# Tuning a minibinder against a DNA methyltransferase domain protein

The target is a methylated-DNA-[protein]-cysteine S-methyltransferase DNA binding domain-containing protein from Pseudomonadota.

Target sequence: MTNPDKPKVKKPTDWRKRFDKAKPPKTLILHTDFAGIKTGTTMYIGSPGSIANYISRIPAGEVRSIERMRNELARKNDAQATCPVTTAIYLKVVAEVALADLAEGKPSTGVVPFWRVIEPDSKIAKKLSCDSKVIEHCRILEQAGGA

Starting binder sequence: SIESDDDGLPYFKREIPKVEKIEDAELIIFVLKEYIEFADPSDENMRKAKRYLRKAQKRLEELKAQ

Predicted structure:
């Protein structure tokens, strides 16, 4: 028992609060191999905000792989790589904020369009607080409306 | 081509004992703190992440004492 008092009632995660309290991005030079990235590589560590900004600039009806997003984030920030661990965690924060906004009634045109990066059958999609069909539906709607 | 949901935890288990530089320990600590801070509280690897953070912090203190 790590908490001998009455266990706390589980609260929904406040993803907006996590988004808003994130630290600023930084770039560093690796002095060791790190998470599959070789020593001597410059590595960008983003934020939920920097990932949200990237995703928001993907045109409607287009998609980008997470690998492409990571490479383009690195290049934009004068780095050779991104941290895969923090990128995955921050991407989930961005998606969950967008899902909370959708649940509050905001139109899909008014939220960060995470479906343009997250594949409907991906491992990250399965961990999101949405039905797997939400991503597919958003992509289909944009293809029908895209110019 | 690293998948988006790669948690990196096998990397930390393997590499924390090998750290020889303060800067490398600090990077590992930073990334583990970000994992713990921003991951879903119900994340199945949360306990491991916290354990590895304690090990990395201990390693950092050892390096500073040299």
């Amino acid at each position: 028992m790590t908490n001998p008092d009455k266990p706390k009632v589980k609260k929904p995660t406040d993803w907006r609060k996590r988004f808003d309290k994130a630290k600023p991005p930084k770039t560093l030079i690796l002095h060791t191999d790190f998470a599959g990235i070789k020593t001597g590589t410059t590595m960008y560590i983003g934020s939920p905000g920097s990932i949200a900004n990237y995703i928001s600039r993907i045109p409607a009806g287009e998609v980008r792989s997470i690998e492409r997003m990571r490479n383009e984030l690195a290049r934009k920030n004068d780095a050779q790589a991104t941290c895969p661990v923090t990128t995955a965690i921050y991407l989930k924060v961005v998606a969950e904020v967008a899902l909370a906004d959708l649940a509050e009634g905001k139109p899909s045109t008014g939220v960060v369009p995470f479906w343009r990066v997250i594949e409907p059958d991906s491992k990250i999609a399965k961990k999101l607080s949405c039905d797997s069909k939400v991503i597919e539906h958003c992509r289909i709607l944009e293809q029908a409306g895209g110019a | 081509s690293i998948e988006s949901d790669d948690d990196g935890l096998p990397y930390f288990k393997r590499e924390i004992p090998k750290v020889e530089k303060i800067e490398d320990a600090e990077l590992i600590i930073f990334v583990l703190k970000e994992y713990i801070e921003f991951a879903d509280p119900s994340d199945e690897n949360m306990r491991k992440a916290k354990r590895y953070l304690r090990k990395a912090q201990k390693r950092l203190e050892e390096l500073k004492a040299q």

All structures here are predicted, and every change in binding is a computational model's assessment of them, not a measurement.

## The two helices facing the target

What does F12L+Y35E+E37K do to the starting binder, our first baseline?

Result: The combination is predicted to be harmless, but brings no gain and is set aside. In helix 1, L12 still meets target F34 while trading V85 for A35. In helix 2, E35 only grazes target I89, where tyrosine rested, and K37 remains peripheral.

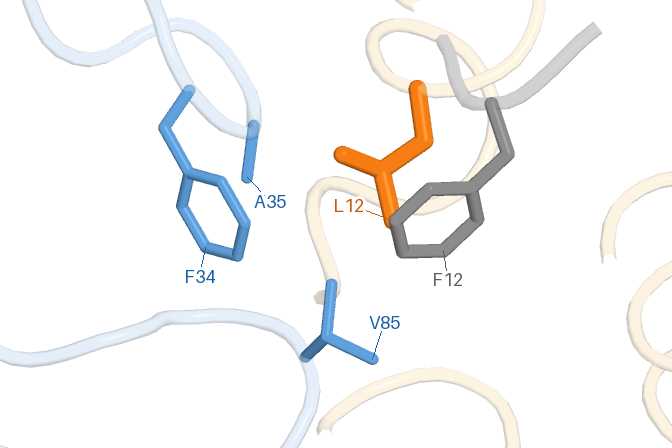
F12L beside target F34, A35 and V85, with the old side chain gray, the new one orange and target residues blue. Throughout, dashed lines are the polar contacts of just the one model drawn; the text follows the consensus of the predictions, so the two can differ.

How does F12I+D24I+L27H fare?

Result: It is predicted to be very harmful. I12 loses target F34, H27 leaves target L28 and M43, and I24 shifts to target L28 and L30. Binder F30 also loses its contacts. A polar histidine may suit this greasy patch poorly, though no substitution is isolated.

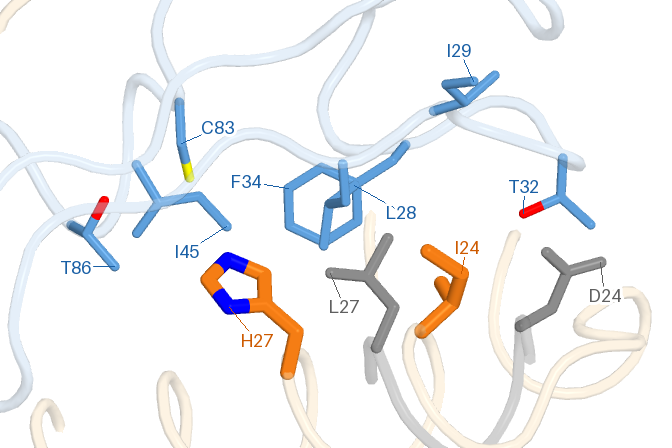
L27H and D24I near target L28, T32, F34 and I45.

What about D5A+D24S+Y35I?

Result: This candidate is predicted to be helpful and becomes the baseline. A5 leaves target K123, while binder D6 gains a salt bridge to target K127. S24 keeps target T32, and I35 touches target V85 as well as I89. Removing two carboxylates may ease burial of this face, but the credit cannot be divided here.

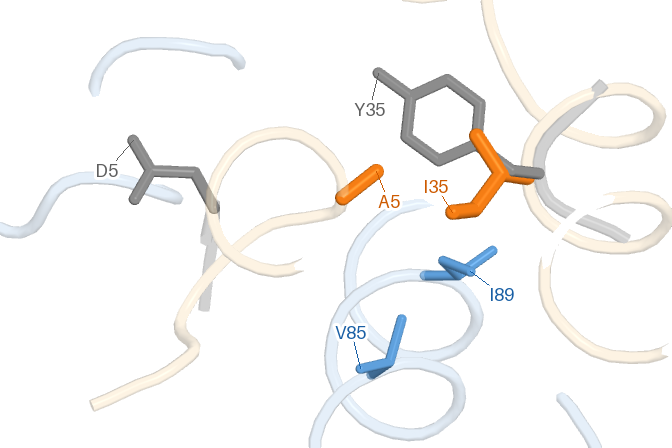
D5A and Y35I near target V85 and I89, with the old binder laid onto the new pose.

Does D7W+Y11F+V31H change the picture?

Result: It is predicted to be harmless, and the baseline stays. W7 exchanges a salt bridge to target K123 for packing against target A88, I89, K92 and K127. F11 loses a hydrogen bond, and H31 reaches target F34 and C83. Gains and losses may cancel.

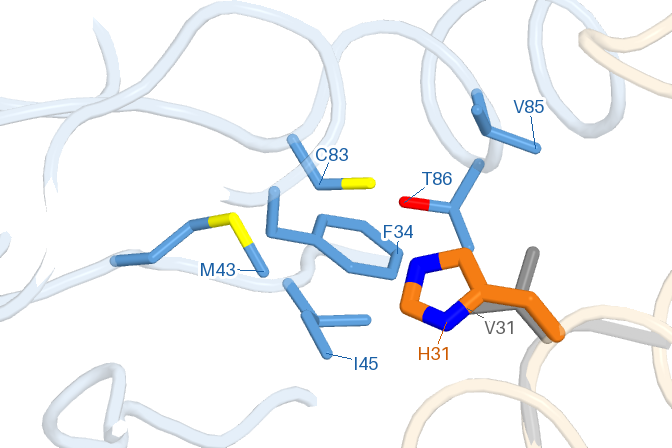
V31H among target F34, C83, V85 and T86.

What follows from Y11F+E23H+F30Y?

Result: This set is also predicted to be harmless and is not kept. Without a hydroxyl, F11 cannot bond to the backbone of target A35, but its ring packs as before. H23 still meets target H31, and Y30 adds target K23 to K26 and I45.

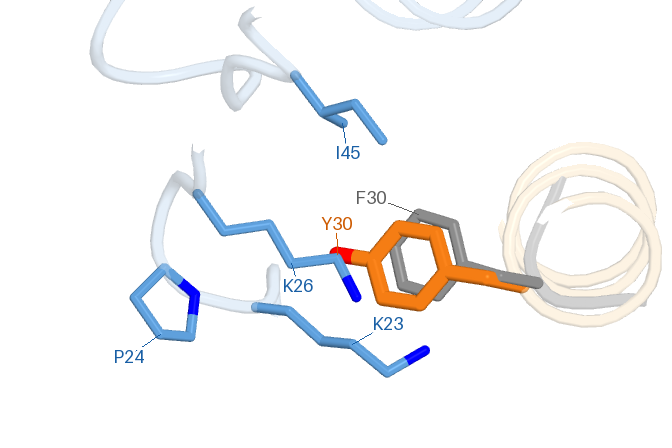
F30Y beside target K23, K26 and I45.

## Along helix 2 and into helix 3

How does the binder respond to S24Y+L27Y+F38Q?

Result: The trio is predicted to be strongly harmful. F38 lay against target R18, A22, I89, Y90 and V93, and glutamine keeps only I89 of these. Both new tyrosines meet target L28, and the whole binder shifts. Added bulk at one end and a lost aromatic ring at the other could each contribute.

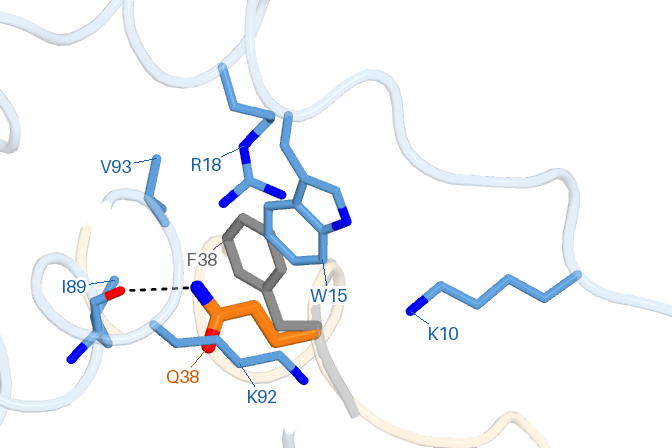
F38Q near target W15, R18, I89 and K92, with the old binder laid onto the new pose.

What does E34N do alone?

Result: It is predicted to be harmful. Asparagine preserves the hydrogen bond to target Y90 but loses the salt bridge to target K23, suggesting that glutamate's charge, reach or both matter.

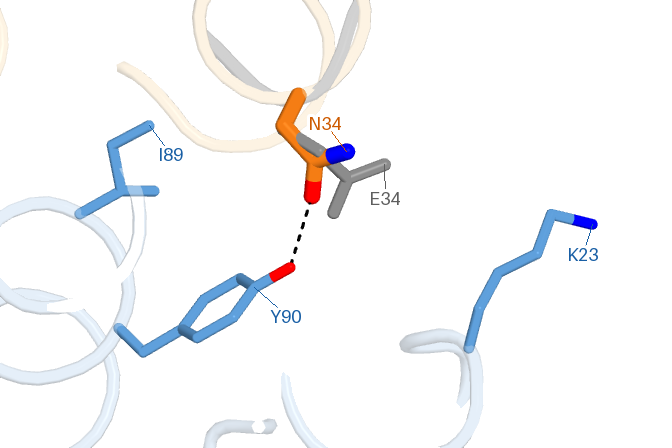
E34N beside target K23, I89 and Y90.

And S4D+F30Y+E34D?

Result: This candidate is predicted to be very harmful, although D4 gains a salt bridge to target K127. D34 keeps the charge yet loses the bridge to target K23, plausibly because it is shorter. Y30 again touches that lysine, and binder F38 loses its backbone hydrogen bond to target R18. E34D is a reasonable suspect, but is not tested alone.

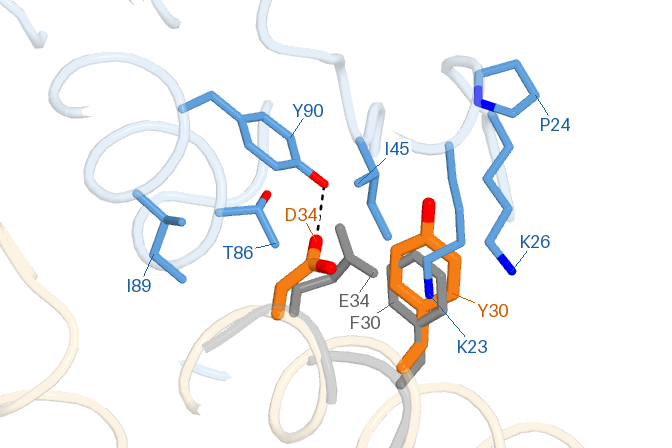
F30Y and E34D near target K23, K26, I45 and Y90.

What happens with D43P, in helix 3?

Result: The substitution is predicted to be helpful and joins the baseline. Neither residue makes lasting contact with the target, so the effect is presumably indirect, perhaps from proline stiffening the nearby backbone. Binder A39 now meets target I89 and forms a backbone hydrogen bond to target K92, while binder F38 trades target I89, Y90 and V93 for K21.

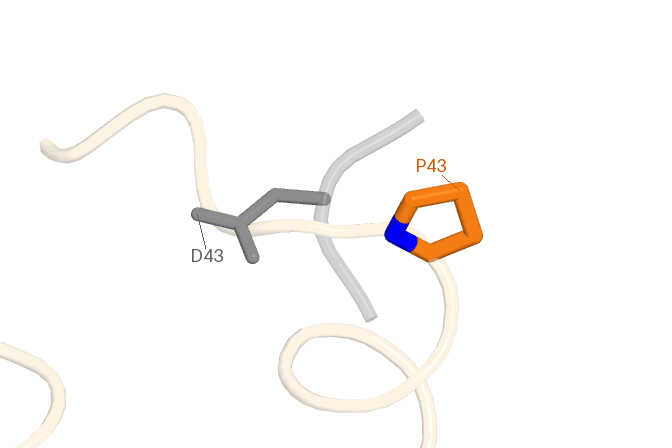
D43P, with no target residue near enough to draw.

How does E37P, in helix 2, compare?

Result: It is predicted to be severely harmful. The salt bridge from E37 to target K21 disappears, as does the one from binder E34 to target K23. Proline lacks the amide hydrogen used in helical bonding, so it may distort this stretch besides removing a charge.

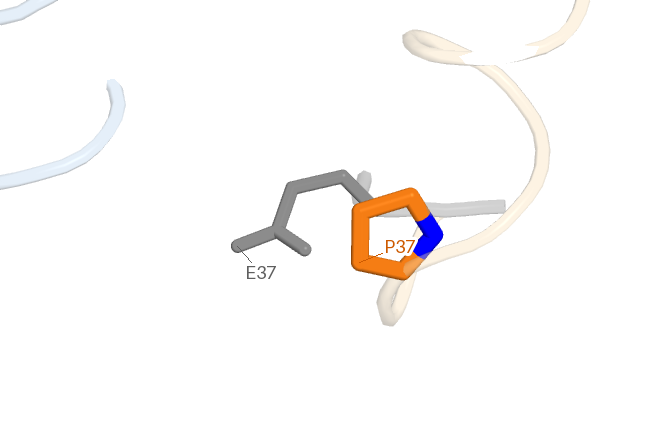
E37P, with the old binder laid onto the new pose and no target residue near enough to draw.

## Around the target loop from H31 to A35

What is the effect of L27R?

Result: It is predicted to be harmless, and leucine stays. Arginine keeps target L28, gives up F34 and M43, and gains target L30 and a hydrogen bond to T32. Its long hydrocarbon stem may partly replace leucine while its tip finds a polar partner.

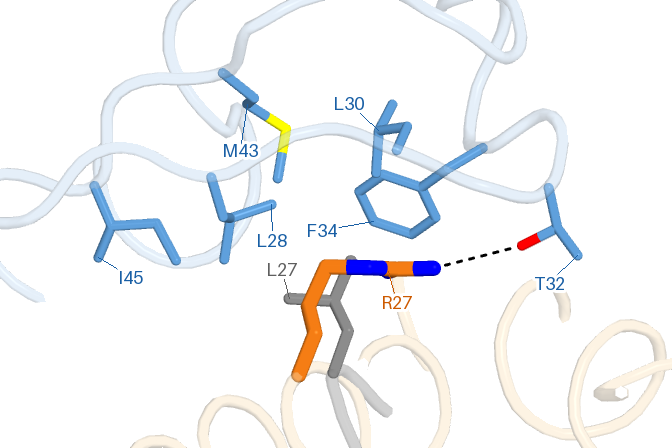
L27R among target L28, L30, T32, F34 and M43.

What if Y11V shrinks a side chain on helix 1?

Result: The change is predicted to be harmless and is not adopted. Valine merely brushes target A35, losing both the hydrogen bond to its backbone and the packing against target F34. Those contacts apparently contribute little.

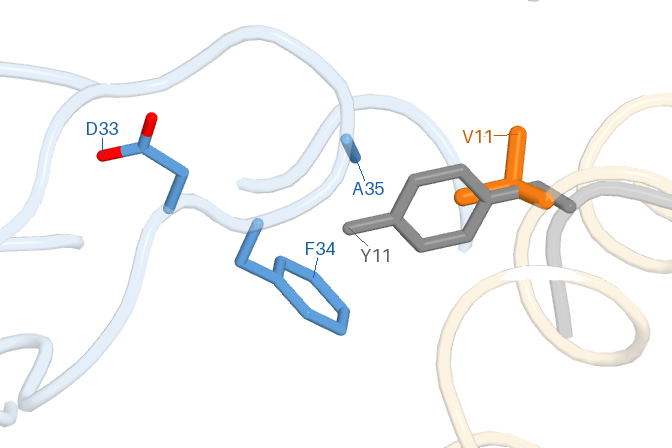
Y11V beside target D33, F34 and A35.

Does K21H, in the loop before helix 2, matter?

Result: It too is predicted to be harmless, leaving the baseline unchanged. Histidine rests against target H31 as lysine does, and no other contact changes.

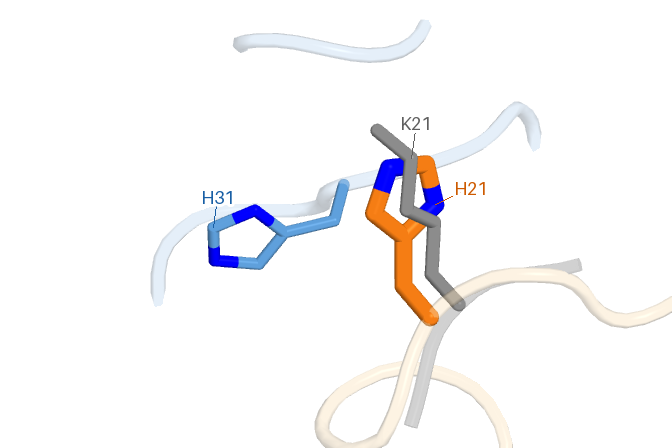
K21H beside target H31.

Where does D7E+L27P+I28M land?

Result: The combination is predicted to be harmful. E7 retains the salt bridge to target K123, and M28 settles against target F34, but P27 loses target F34 and M43. Proline within helix 2 is a likely cause, though not an isolated one.

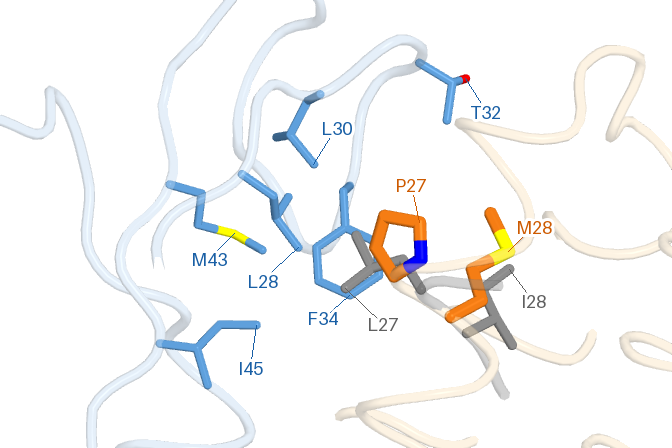
L27P and I28M near target L28, F34 and M43.

## The rim and the target helix from P84 to V93

What comes of E3K+E23D+D40F?

Result: It is predicted to be highly harmful. F40 lies against target T13, W15 and R18 but cannot reproduce aspartate's hydrogen bond to T13 or salt bridge to R18. K3 leaves target K123, possibly through charge repulsion, while D23 stays with target H31. Lost polar pairings in either binder loop could explain the drop.

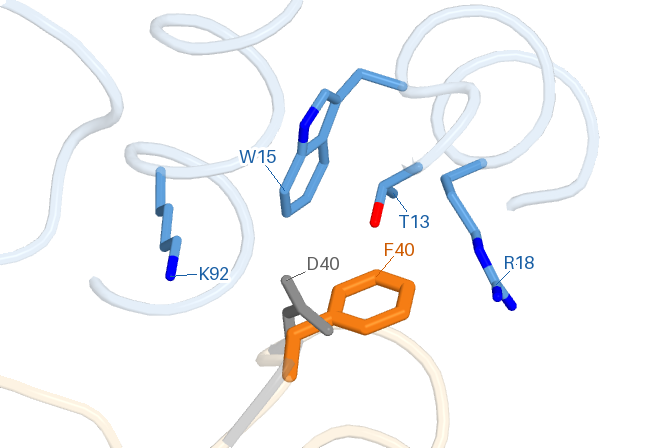
D40F among target T13, W15, R18 and K92.

How does I35Y, a return to the starting residue, turn out?

Result: It is predicted to be helpful and is carried forward. Both side chains rest on target I89, so the local contacts do not explain the gain. Elsewhere, binder I2 reaches target A35 and binder S4 reaches target K123. The earlier benefit of D5A+D24S+Y35I therefore probably came from one or both of its other substitutions.

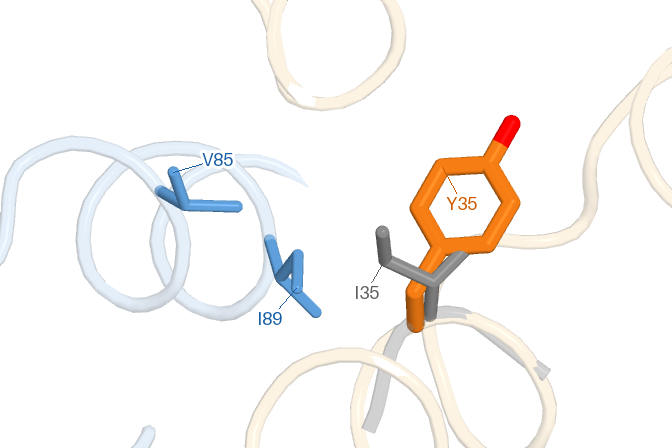
I35Y beside target V85 and I89.

What does S4M+Y11V+E23N do?

Result: This candidate is predicted to be very harmful. M4 moves from target K123 to P84, V85 and A88, and binder D6 and D7 lose their salt bridges to target K127 and K123. N23 keeps target H31, and V11 keeps target A35. Since Y11V alone was tolerated earlier, methionine displacing the start of helix 1 is a plausible explanation.

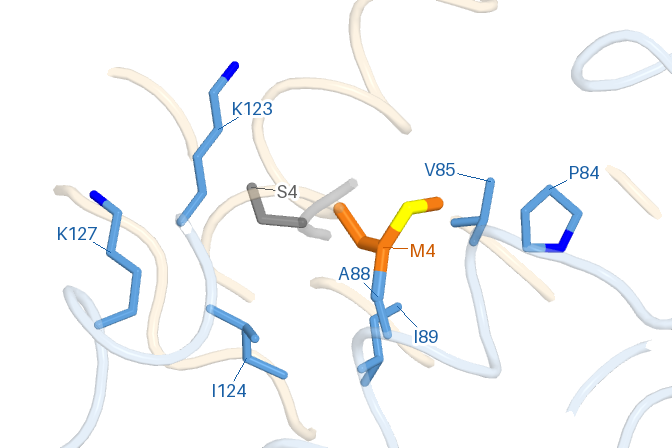
S4M near target P84, V85, A88, K123 and K127.

And what of Y11R?

Result: It is predicted to be harmless, and tyrosine stays. Arginine touches target A35 but loses target F34 and the hydrogen bond, again suggesting a permissive position.

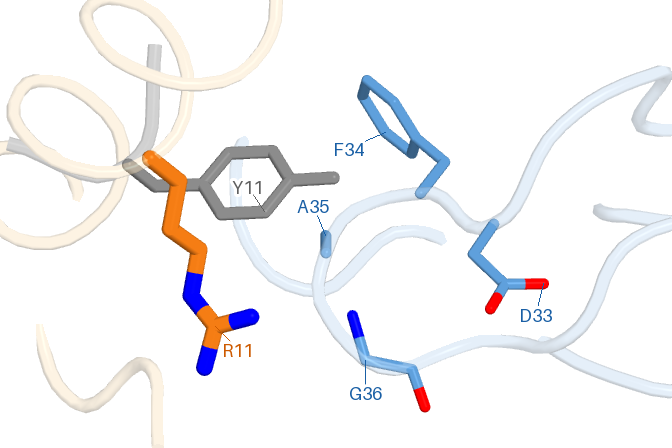
Y11R beside target D33, F34, A35 and G36.

## The whole interface

The best design carries D5A+D24S+D43P and is predicted to bind far better than the start.

Final sequence: SIESADDGLPYFKREIPKVEKIESAELIIFVLKEYIEFADPSPENMRKAKRYLRKAQKRLEELKAQ

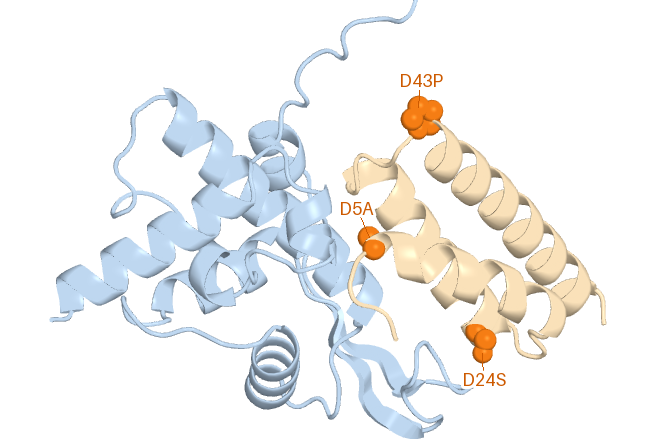
The final complex, with the target pale blue, the binder pale orange and side chains that differ from the start as orange spheres.

The predictions favor an intact helix 2 that lays hydrophobic side chains across the target: L27 on target L28, F34 and M43, F30 on target K26 and I45, V31 on target V85 and T86, and F38 near target R18, A22 and V93. At binder position 35, against target I89, they prefer tyrosine to isoleucine.

Around that core, they favor acidic residues facing the target's basic ones. The clearest case is binder E34, which reaches target K23 where asparagine and aspartate form no bridge. Binder D6, D7 and E37 pair with target K127, K123 and K21, and binder D40 bonds to target T13, though their individual worth is less certain. Small uncharged residues at binder positions 5 and 24 are favored as a pair, as is proline at 43. Position 11 accepts varied side chains, 21 accepts histidine, and 27 accepts arginine.

The predictions argue against proline within helix 2, shortening E34, and combinations that remove the ring of F38 or exchange the rim's salt bridges for hydrophobic contact at binder positions 4 or 40.